Interviewer: One tyrosine on a target strand meets three residues of our starting binder, a 121-residue nanobody. The target is a bacterial DUF6883 domain-containing protein, possibly just one domain of it.

The target sequence is: MLLPADARIAPEKITDYLLRPRDEHDKSRFLALAGYTVRDANRLEQDIRMQLLPLAAVHAGEDRYGWRYIIRGRLTGPNGRALSVLSVWMTEKATGVTKFITLYSDR

The starting nanobody is: QVQLVESGGALVQPGGSLRLSCAASGFFSIFDYDRWYRQAPGKEREWVAGIVSFLGIIKYEDSVKGRFTISRDDARNTVYLQMNSLKPEDTAVYYCAKEVLYDDGPPYEYWGQGTQVTVSS

In silico complex, binder last:
């Protein structure tokens, strides 16, 4: 199935989580392999929307708050390198809004 | 808001077994990085075991490998720690921690109140 093209990717997810170094479960060193730095927040958001969101989504669970989806794919960054990525998305039952939640290395 | 409640801590003899539970409640649909830590008197809190939700990766601290098993019941939002072959050095307060993946911001880490495990002959 395909998720809505207008799914929300919150700017705070990009700046305050994905690109922010963390002591545990850090995403920023993985994303740096494709050339994403803190100044590339707009590029990363656009790349997730254009390269991952259009791909086939797989239902990955449901609870009273929403439906969860996984999109596996390749994410090519500013330095031209492609990463294998598992991204997690959720459609909230109360609003019907689909939102980006997180991503993982999919090696 | 998430609340974590640990249970199952007890006094046991060396060689015994215990199963700890950590149940989550609140208005959240996604938990990641379920973990157990422990803190013995006069020592710093140390990581014991963890699960990465969507990758299914399970890791253990070296001293508990083969004796402890972490597991999850996703339907009940509960993580378990099965502790076998307990030793006096396993005596500690055991804490669970869960990372909630919020839909519009960075994740937030929640901690339980702890449950006492005492291994004494």
């Amino acid at each position: 199935m395909l998720l809505p093209a207008d799914a929300r990717i919150a700017p705070e997810k990009i700046t305050d989580y994905l690109l922010r170094p963390r002591d545990e479960h850090d995403k920023s060193r993985f994303l740096a392999l494709a050339g994403y730095t803190v100044r590339d927040a707009n590029r990363l958001e656009q790349d997730i929307r254009m390269q991952l969101l259009p791909l086939a989504a797989v239902h990955a669970g449901e609870d009273r708050y929403g439906w969860r989806y996984i999109i596996r794919g390749r994410l090519t960054g500013p330095n031209g390198r492609a990463l294998s990525v598992l991204s997690v998305w959720m459609t909230e039952k109360a609003t019907g809004v689909t939102k980006f939640i997180t991503l993982y290395s999919d090696r | 808001q998430v609340q974590l409640v640990e249970s199952g801590g007890a006094l046991v003899q060396p060689g015994g077994s215990l199963r700890l539970s950590c149940a989550a409640s609140g208005f959240f649909s996604i938990f990641d990085y379920d973990r157990w830590y422990r803190q013995a008197p006069g020592k710093e809190r140390e990581w014991v075991a963890g699960i990465v939700s969507f990758l299914g990766i399970i890791k253990y601290e070296d001293s508990v490998k083969g004796r402890f098993t972490i597991s999850r019941d996703d339907a009940r939002n509960t993580v378990y720690l099965q502790m076998n072959s307990l030793k006096p050095e396993d005596t500690a307060v055991y804490y669970c921690a869960k990372e909630v993946l919020y839909d519009d911001g960075p994740p937030y880490e929640y901690w339980g109140q702890g449950t006492q495990v005492t291994v004494s002959s």

How do they fit together?

Designer: Every structure and binding outcome here is a computer prediction, not a measurement. Numbering runs sequentially along each chain, with no antibody scheme. That tyrosine is target Tyr104, met by binder Asp32, Phe54 and Leu55, with Val52 joining them as well. All three binding loops, CDR1, CDR2 and CDR3, reach the target.

Interviewer: We compare each mutant with the incumbent, the best design so far. What about glutamine in place of Glu99 and lysine in place of Leu101, in CDR3?

Designer: Predicted binding is greatly reduced. Glu99 forms a salt bridge with target Arg22, and Leu101 rests against target Ile101 and Thr102. The mutant has no reliable pose, so lost charge pairing and lost hydrophobic packing are only possible causes.

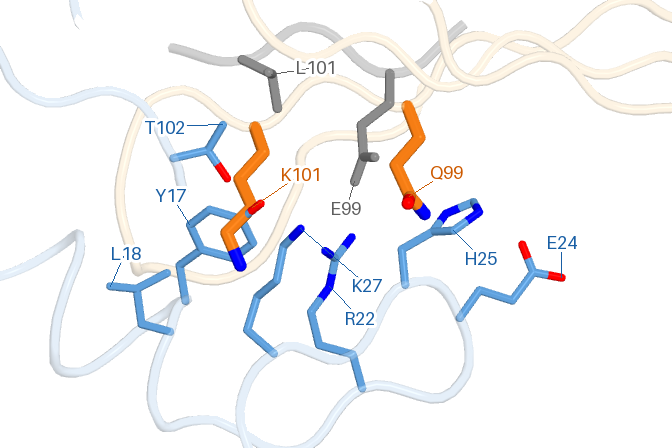
Glutamine in place of Glu99 and lysine in place of Leu101, laid onto the earlier pose, with old side chains gray, new ones orange and target residues, including Arg22 and Thr102, blue. In every panel, a dashed line is a polar contact in that particular model; the text goes by what most predictions agree on, which may be fewer bonds.

Interviewer: And asparagine in place of Pro106, in CDR3?

Designer: It is predicted to bind far more weakly. Pro106 lies against Asp16 on a target helix, while the mutant cannot be placed with confidence.

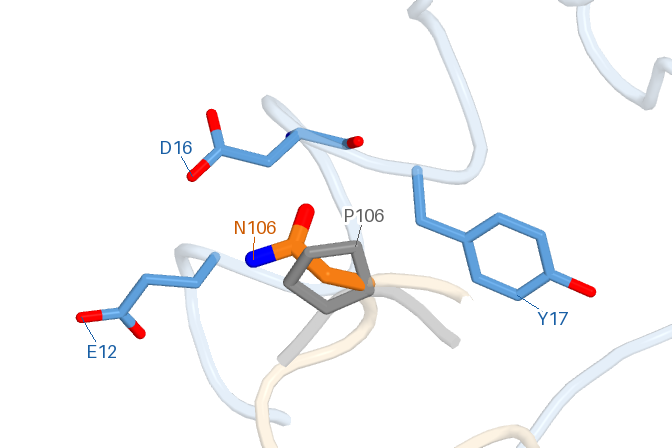
Asparagine in place of Pro106, laid onto the earlier pose beside target Asp16 and Tyr17.

Interviewer: Leucine in place of Asp32 in CDR1, with glutamate in place of Gly105 in CDR3?

Designer: Predicted binding is essentially unchanged. Leucine still hydrogen-bonds to target Tyr104, using its backbone, and glutamate only grazes target Lys13. The starting design stays.

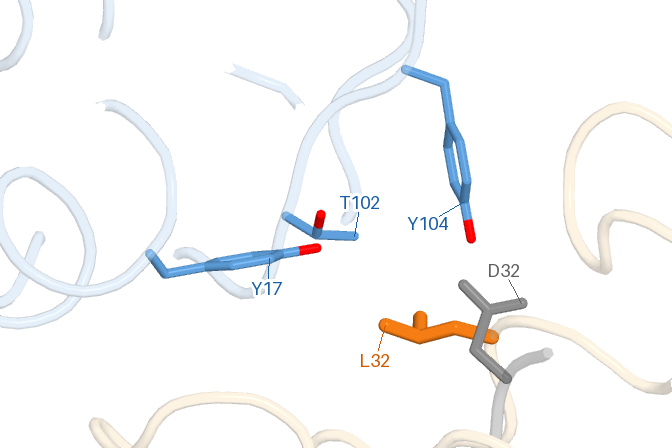
Leucine in place of Asp32, near target Thr102 and Tyr104.

Interviewer: Glutamine in place of Tyr33 in CDR1, and aspartate in place of Tyr102 in CDR3?

Designer: Again, predicted binding is about the same. Glutamine keeps the packing against target His25 and adds a hydrogen bond. Position 102 binds target Lys13 through its backbone, which may explain its tolerance.

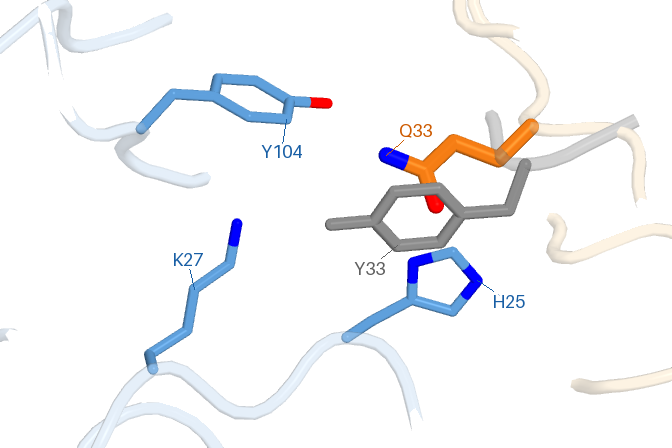
Glutamine in place of Tyr33, near target His25 and Lys27.

Interviewer: What does isoleucine in place of Gly26 do in CDR1?

Designer: It leaves predicted binding much as it is. A backbone hydrogen bond to target Tyr65 goes, and isoleucine merely brushes target Arg64.

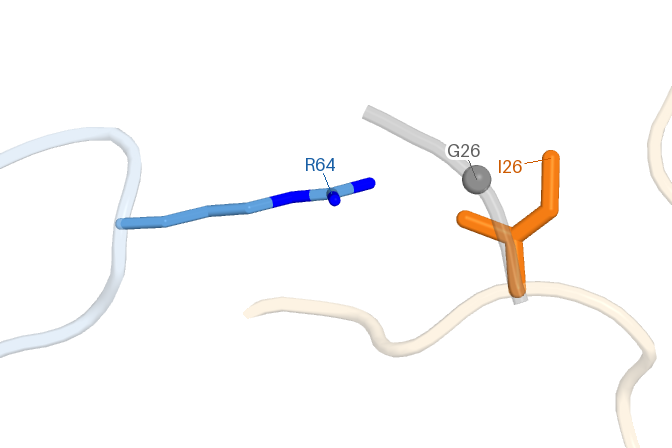
Isoleucine in place of Gly26, beside target Arg64.

Interviewer: In the same loop, threonine in place of Phe28 and lysine in place of Ile30?

Designer: Predicted binding is reduced. Position 28 hardly reaches the target either way. Ile30 contacts target Arg68, Met90 and Ile101; lysine keeps Met90 but trades the others for Tyr65. That lost packing may matter, though neither replacement is isolated.

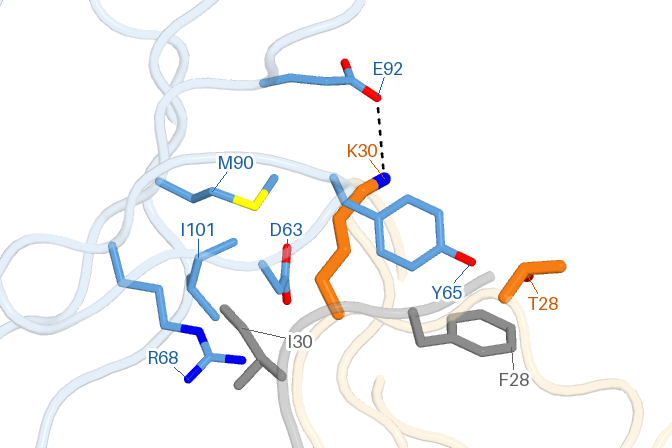
Threonine in place of Phe28 and lysine in place of Ile30, near target Tyr65, Arg68 and Met90.

Interviewer: Between those two, glycine in place of Ser29?

Designer: There is little change in predicted binding. Serine only skims target Asp63, Tyr65 and Met90, so there seems little to lose.

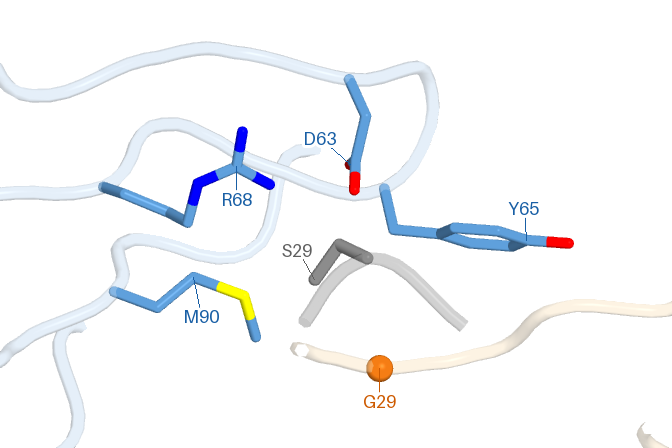
Glycine in place of Ser29, near target Asp63 and Tyr65.

Interviewer: Arginine in place of Tyr33 and lysine in place of Arg35, also in CDR1?

Designer: This mutant is predicted to bind far more weakly. Tyr33 leans on target His25, and Arg35 forms a salt bridge with target Glu24. Altering both may disturb the hold on that target loop, but no dependable pose shows how.

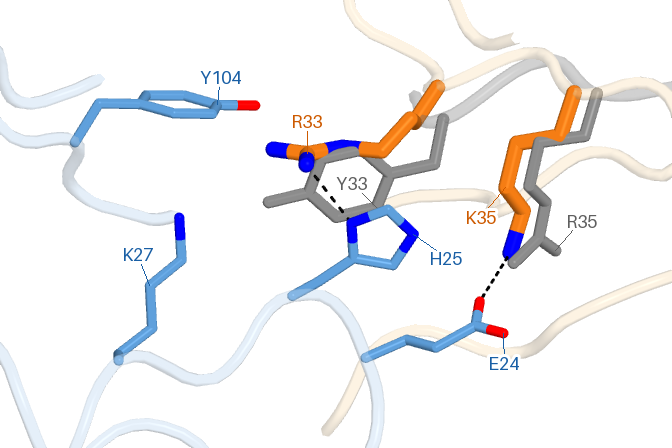
Arginine in place of Tyr33 and lysine in place of Arg35, near target Glu24 and His25.

Interviewer: What about histidine in place of Leu101?

Designer: Predicted binding is improved, making this the incumbent. Histidine keeps leucine's contacts, adds packing against target Tyr17, and hydrogen-bonds to target Lys13 and, through the backbone, Arg68. A compact polar ring plausibly suits this mixed surface, although binder Asp103 loses its salt bridge to target Lys99.

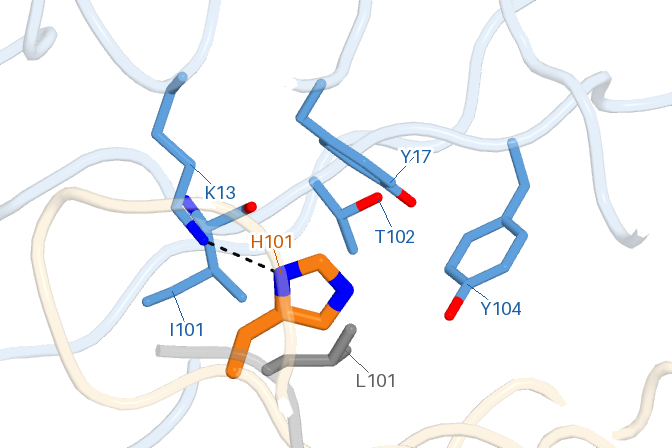
Histidine in place of Leu101, among target Lys13, Tyr17, Ile101 and Thr102.

Interviewer: On that design, glycine in place of Pro106?

Designer: Predicted binding holds about level. The pose shifts, and packing against target Asp16 gives way to a backbone hydrogen bond with target Lys13. Proline is retained but appears dispensable; glycine may allow a loop shape that asparagine does not, though their parent designs differ.

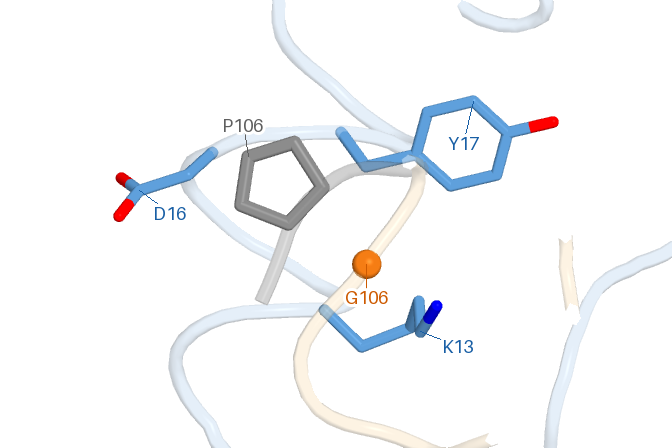
Glycine in place of Pro106, near target Lys13 and Asp16.

Interviewer: Threonine in place of Ile58 in CDR2, with leucine in place of His101?

Designer: Predicted binding is roughly unchanged. Position 58 has no consistent contact, and leucine gives up histidine's hydrogen bonds. The pose shifts, with binder Ile30 gaining target Met90 and Ile101, perhaps in compensation. His101 stays, but its advantage looks less certain.

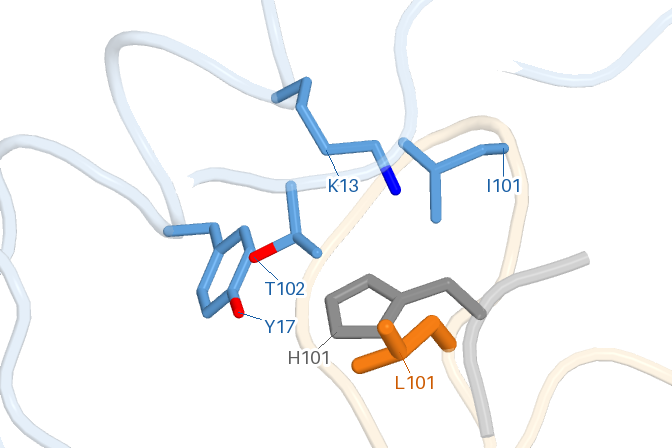
Leucine in place of His101, near target Ile101 and Thr102.

Interviewer: Threonine in place of Leu55 in CDR2, and glutamate in place of His101?

Designer: Predicted binding is sharply reduced, with no trustworthy pose. Leu55 covers a hydrophobic patch of target Ile70, Leu86 and Tyr104. Threonine may be too small and polar there, or a charge at binder position 101 may be unwelcome.

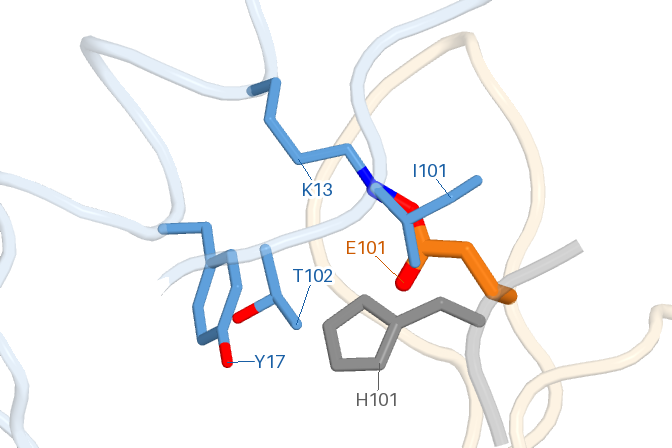
Glutamate in place of His101, with target Lys13, Tyr17 and Ile101.

Interviewer: Threonine in place of Ser29 and proline in place of Tyr33?

Designer: The mutant is predicted to bind more tightly and becomes the incumbent. Threonine settles against target Asp63, while proline gives up the contact with target His25. Binder Phe31 gains packing along target Gly61, Glu62 and Asp63, suggesting that CDR1 fits this strand better. Either replacement could be responsible.

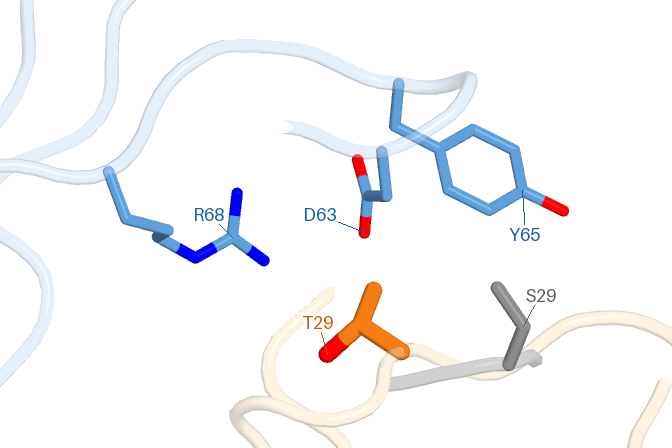
Threonine in place of Ser29, near target Asp63, Tyr65 and Arg68.

Interviewer: Phenylalanine in place of His101, with aspartate in place of Gly105?

Designer: Predicted binding is greatly reduced. Phenylalanine still meets target Tyr17 and Ile101, but both positions lose hydrogen bonds to target Lys13. Aspartate also sits near target Glu12, where like charges may repel.

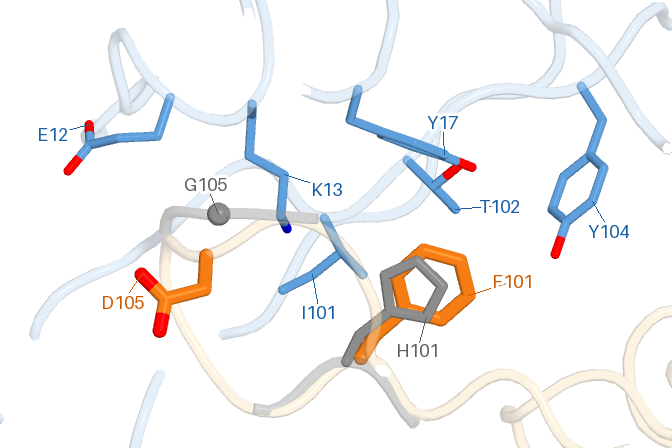
Phenylalanine in place of His101 and aspartate in place of Gly105, near target Glu12, Lys13 and Tyr17.

Interviewer: Glutamine in place of Phe31 and tryptophan in place of His101?

Designer: That pair is predicted to bind much more weakly. Phe31 spans target Ala60 through Asp63 and Arg68, whereas glutamine keeps only Arg68. Tryptophan loses target Lys13 and Tyr17, perhaps because of its bulk.

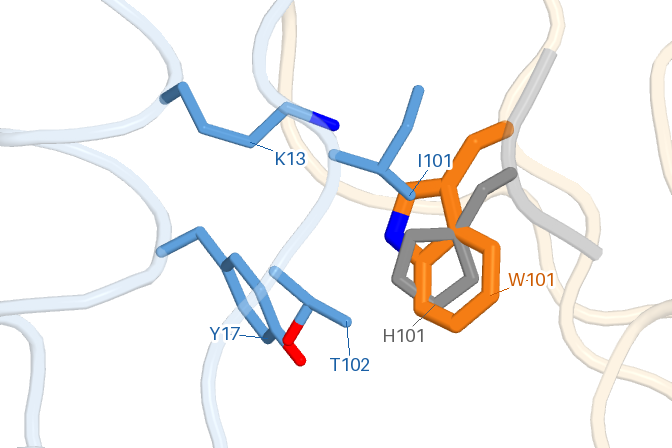
Tryptophan in place of His101, with target Lys13, Tyr17 and Ile101.

Interviewer: Asparagine in place of Phe31, plus glutamine in place of Asp104 in CDR3?

Designer: Predicted binding is reduced. Asparagine likewise keeps only target Arg68. Glutamine removes a like charge near target Glu12, but forfeits a salt bridge to target Arg8 and a backbone hydrogen bond to target Lys13.

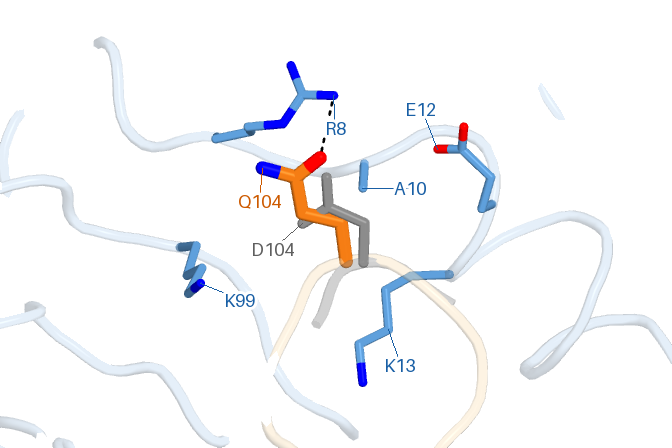
Glutamine in place of Asp104, near target Arg8, Glu12 and Lys13.

Interviewer: Arginine in place of Phe31 and alanine in place of Arg35?

Designer: This one is predicted to bind more weakly. The new arginine forms a salt bridge with target Asp63, but loses most of the strand packing and brings positive charge beside target Arg68. Alanine drops Arg35's hydrogen bond and packing with target His25.

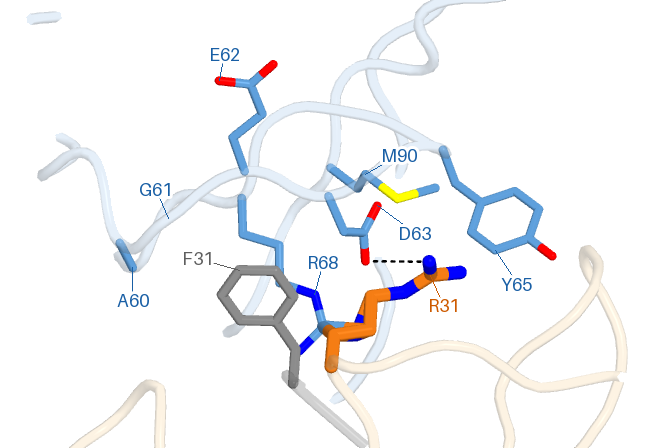
Arginine in place of Phe31, near target Asp63 and Arg68.

Interviewer: Tyrosine in place of Phe31, with isoleucine in place of Pro107 in CDR3?

Designer: Predicted binding is reduced by a wide margin. Tyrosine hydrogen-bonds to the backbone of target Ala60 and Gly61 but leaves Glu62 and Asp63. Isoleucine meets target Tyr17 as proline does, and CDR2 loses some hydrophobic packing. These contacts don't fully explain so large a drop.

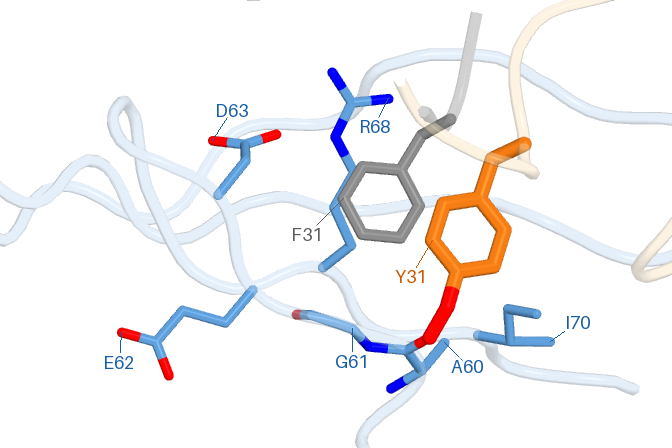
Tyrosine in place of Phe31, along target Ala60 through Asp63.

Interviewer: Arginine in place of Ile30 and histidine in place of Arg35?

Designer: Predicted binding is improved, and both replacements are kept. Ile30 has no stable contact in the incumbent, whereas arginine hydrogen-bonds to the backbone of target Ala60. Histidine preserves the hydrogen bond and packing with target His25. Binder Thr29 and Glu109 gain hydrogen bonds to target Asp63 and His25 respectively, while binder Glu99 loses its salt bridge. Neither replacement can take sole credit.

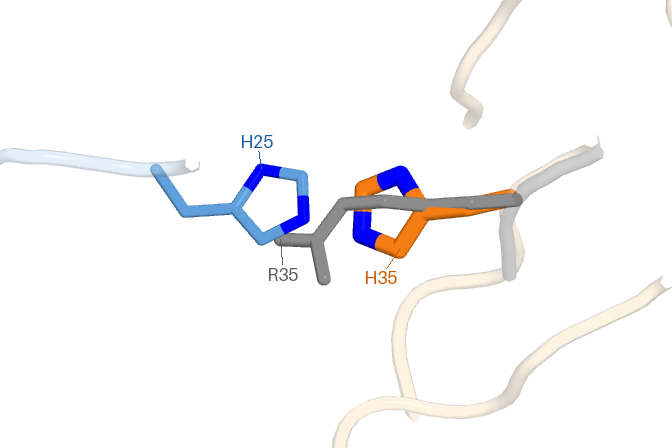
Histidine in place of Arg35, beside target His25.

Interviewer: Which design is best overall?

Designer: That one, which is predicted to bind far more tightly than the start. It carries Thr29, Arg30, Pro33, His35 and His101.

Its sequence is: QVQLVESGGALVQPGGSLRLSCAASGFFTRFDPDHWYRQAPGKEREWVAGIVSFLGIIKYEDSVKGRFTISRDDARNTVYLQMNSLKPEDTAVYYCAKEVHYDDGPPYEYWGQGTQVTVSS

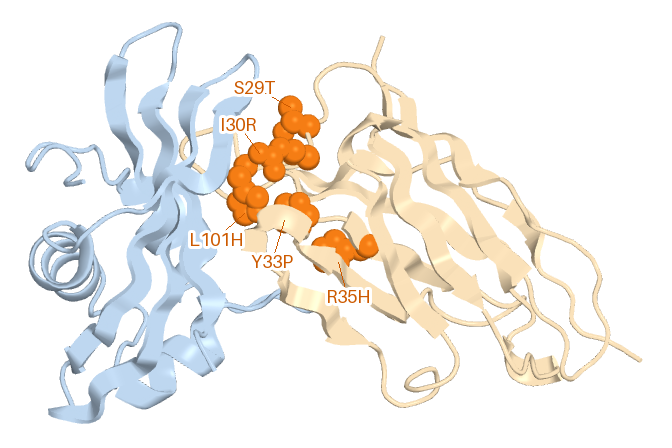
The final complex, with the target pale blue, the binder pale orange and side chains that differ from the start as orange spheres.

Interviewer: What does this target want from a binder?

Designer: In CDR1, the predictions favor phenylalanine at 31 along the target strand from Ala60 to Asp63, supported by hydrogen-bonding threonine at 29 and arginine at 30. At 35 they favor a side chain that both packs and hydrogen-bonds with target His25. Hydrophobic CDR2 residues at 52, 54, 55 and 57 cover the patch around target Tyr104, though that role is mostly inferred from contacts.

In CDR3, they favor histidine at 101, with leucine a possible alternative, and retain Asp104 and Gly105 for target Arg8 and Lys13. Proline or glycine serves at 106, and proline at 107 meets target Tyr17.

They disfavor asparagine at 106. They also argue against replacing Phe31, putting lysine, glutamate or a larger ring at 101, and making 55 small and polar, although those warnings all come from paired replacements.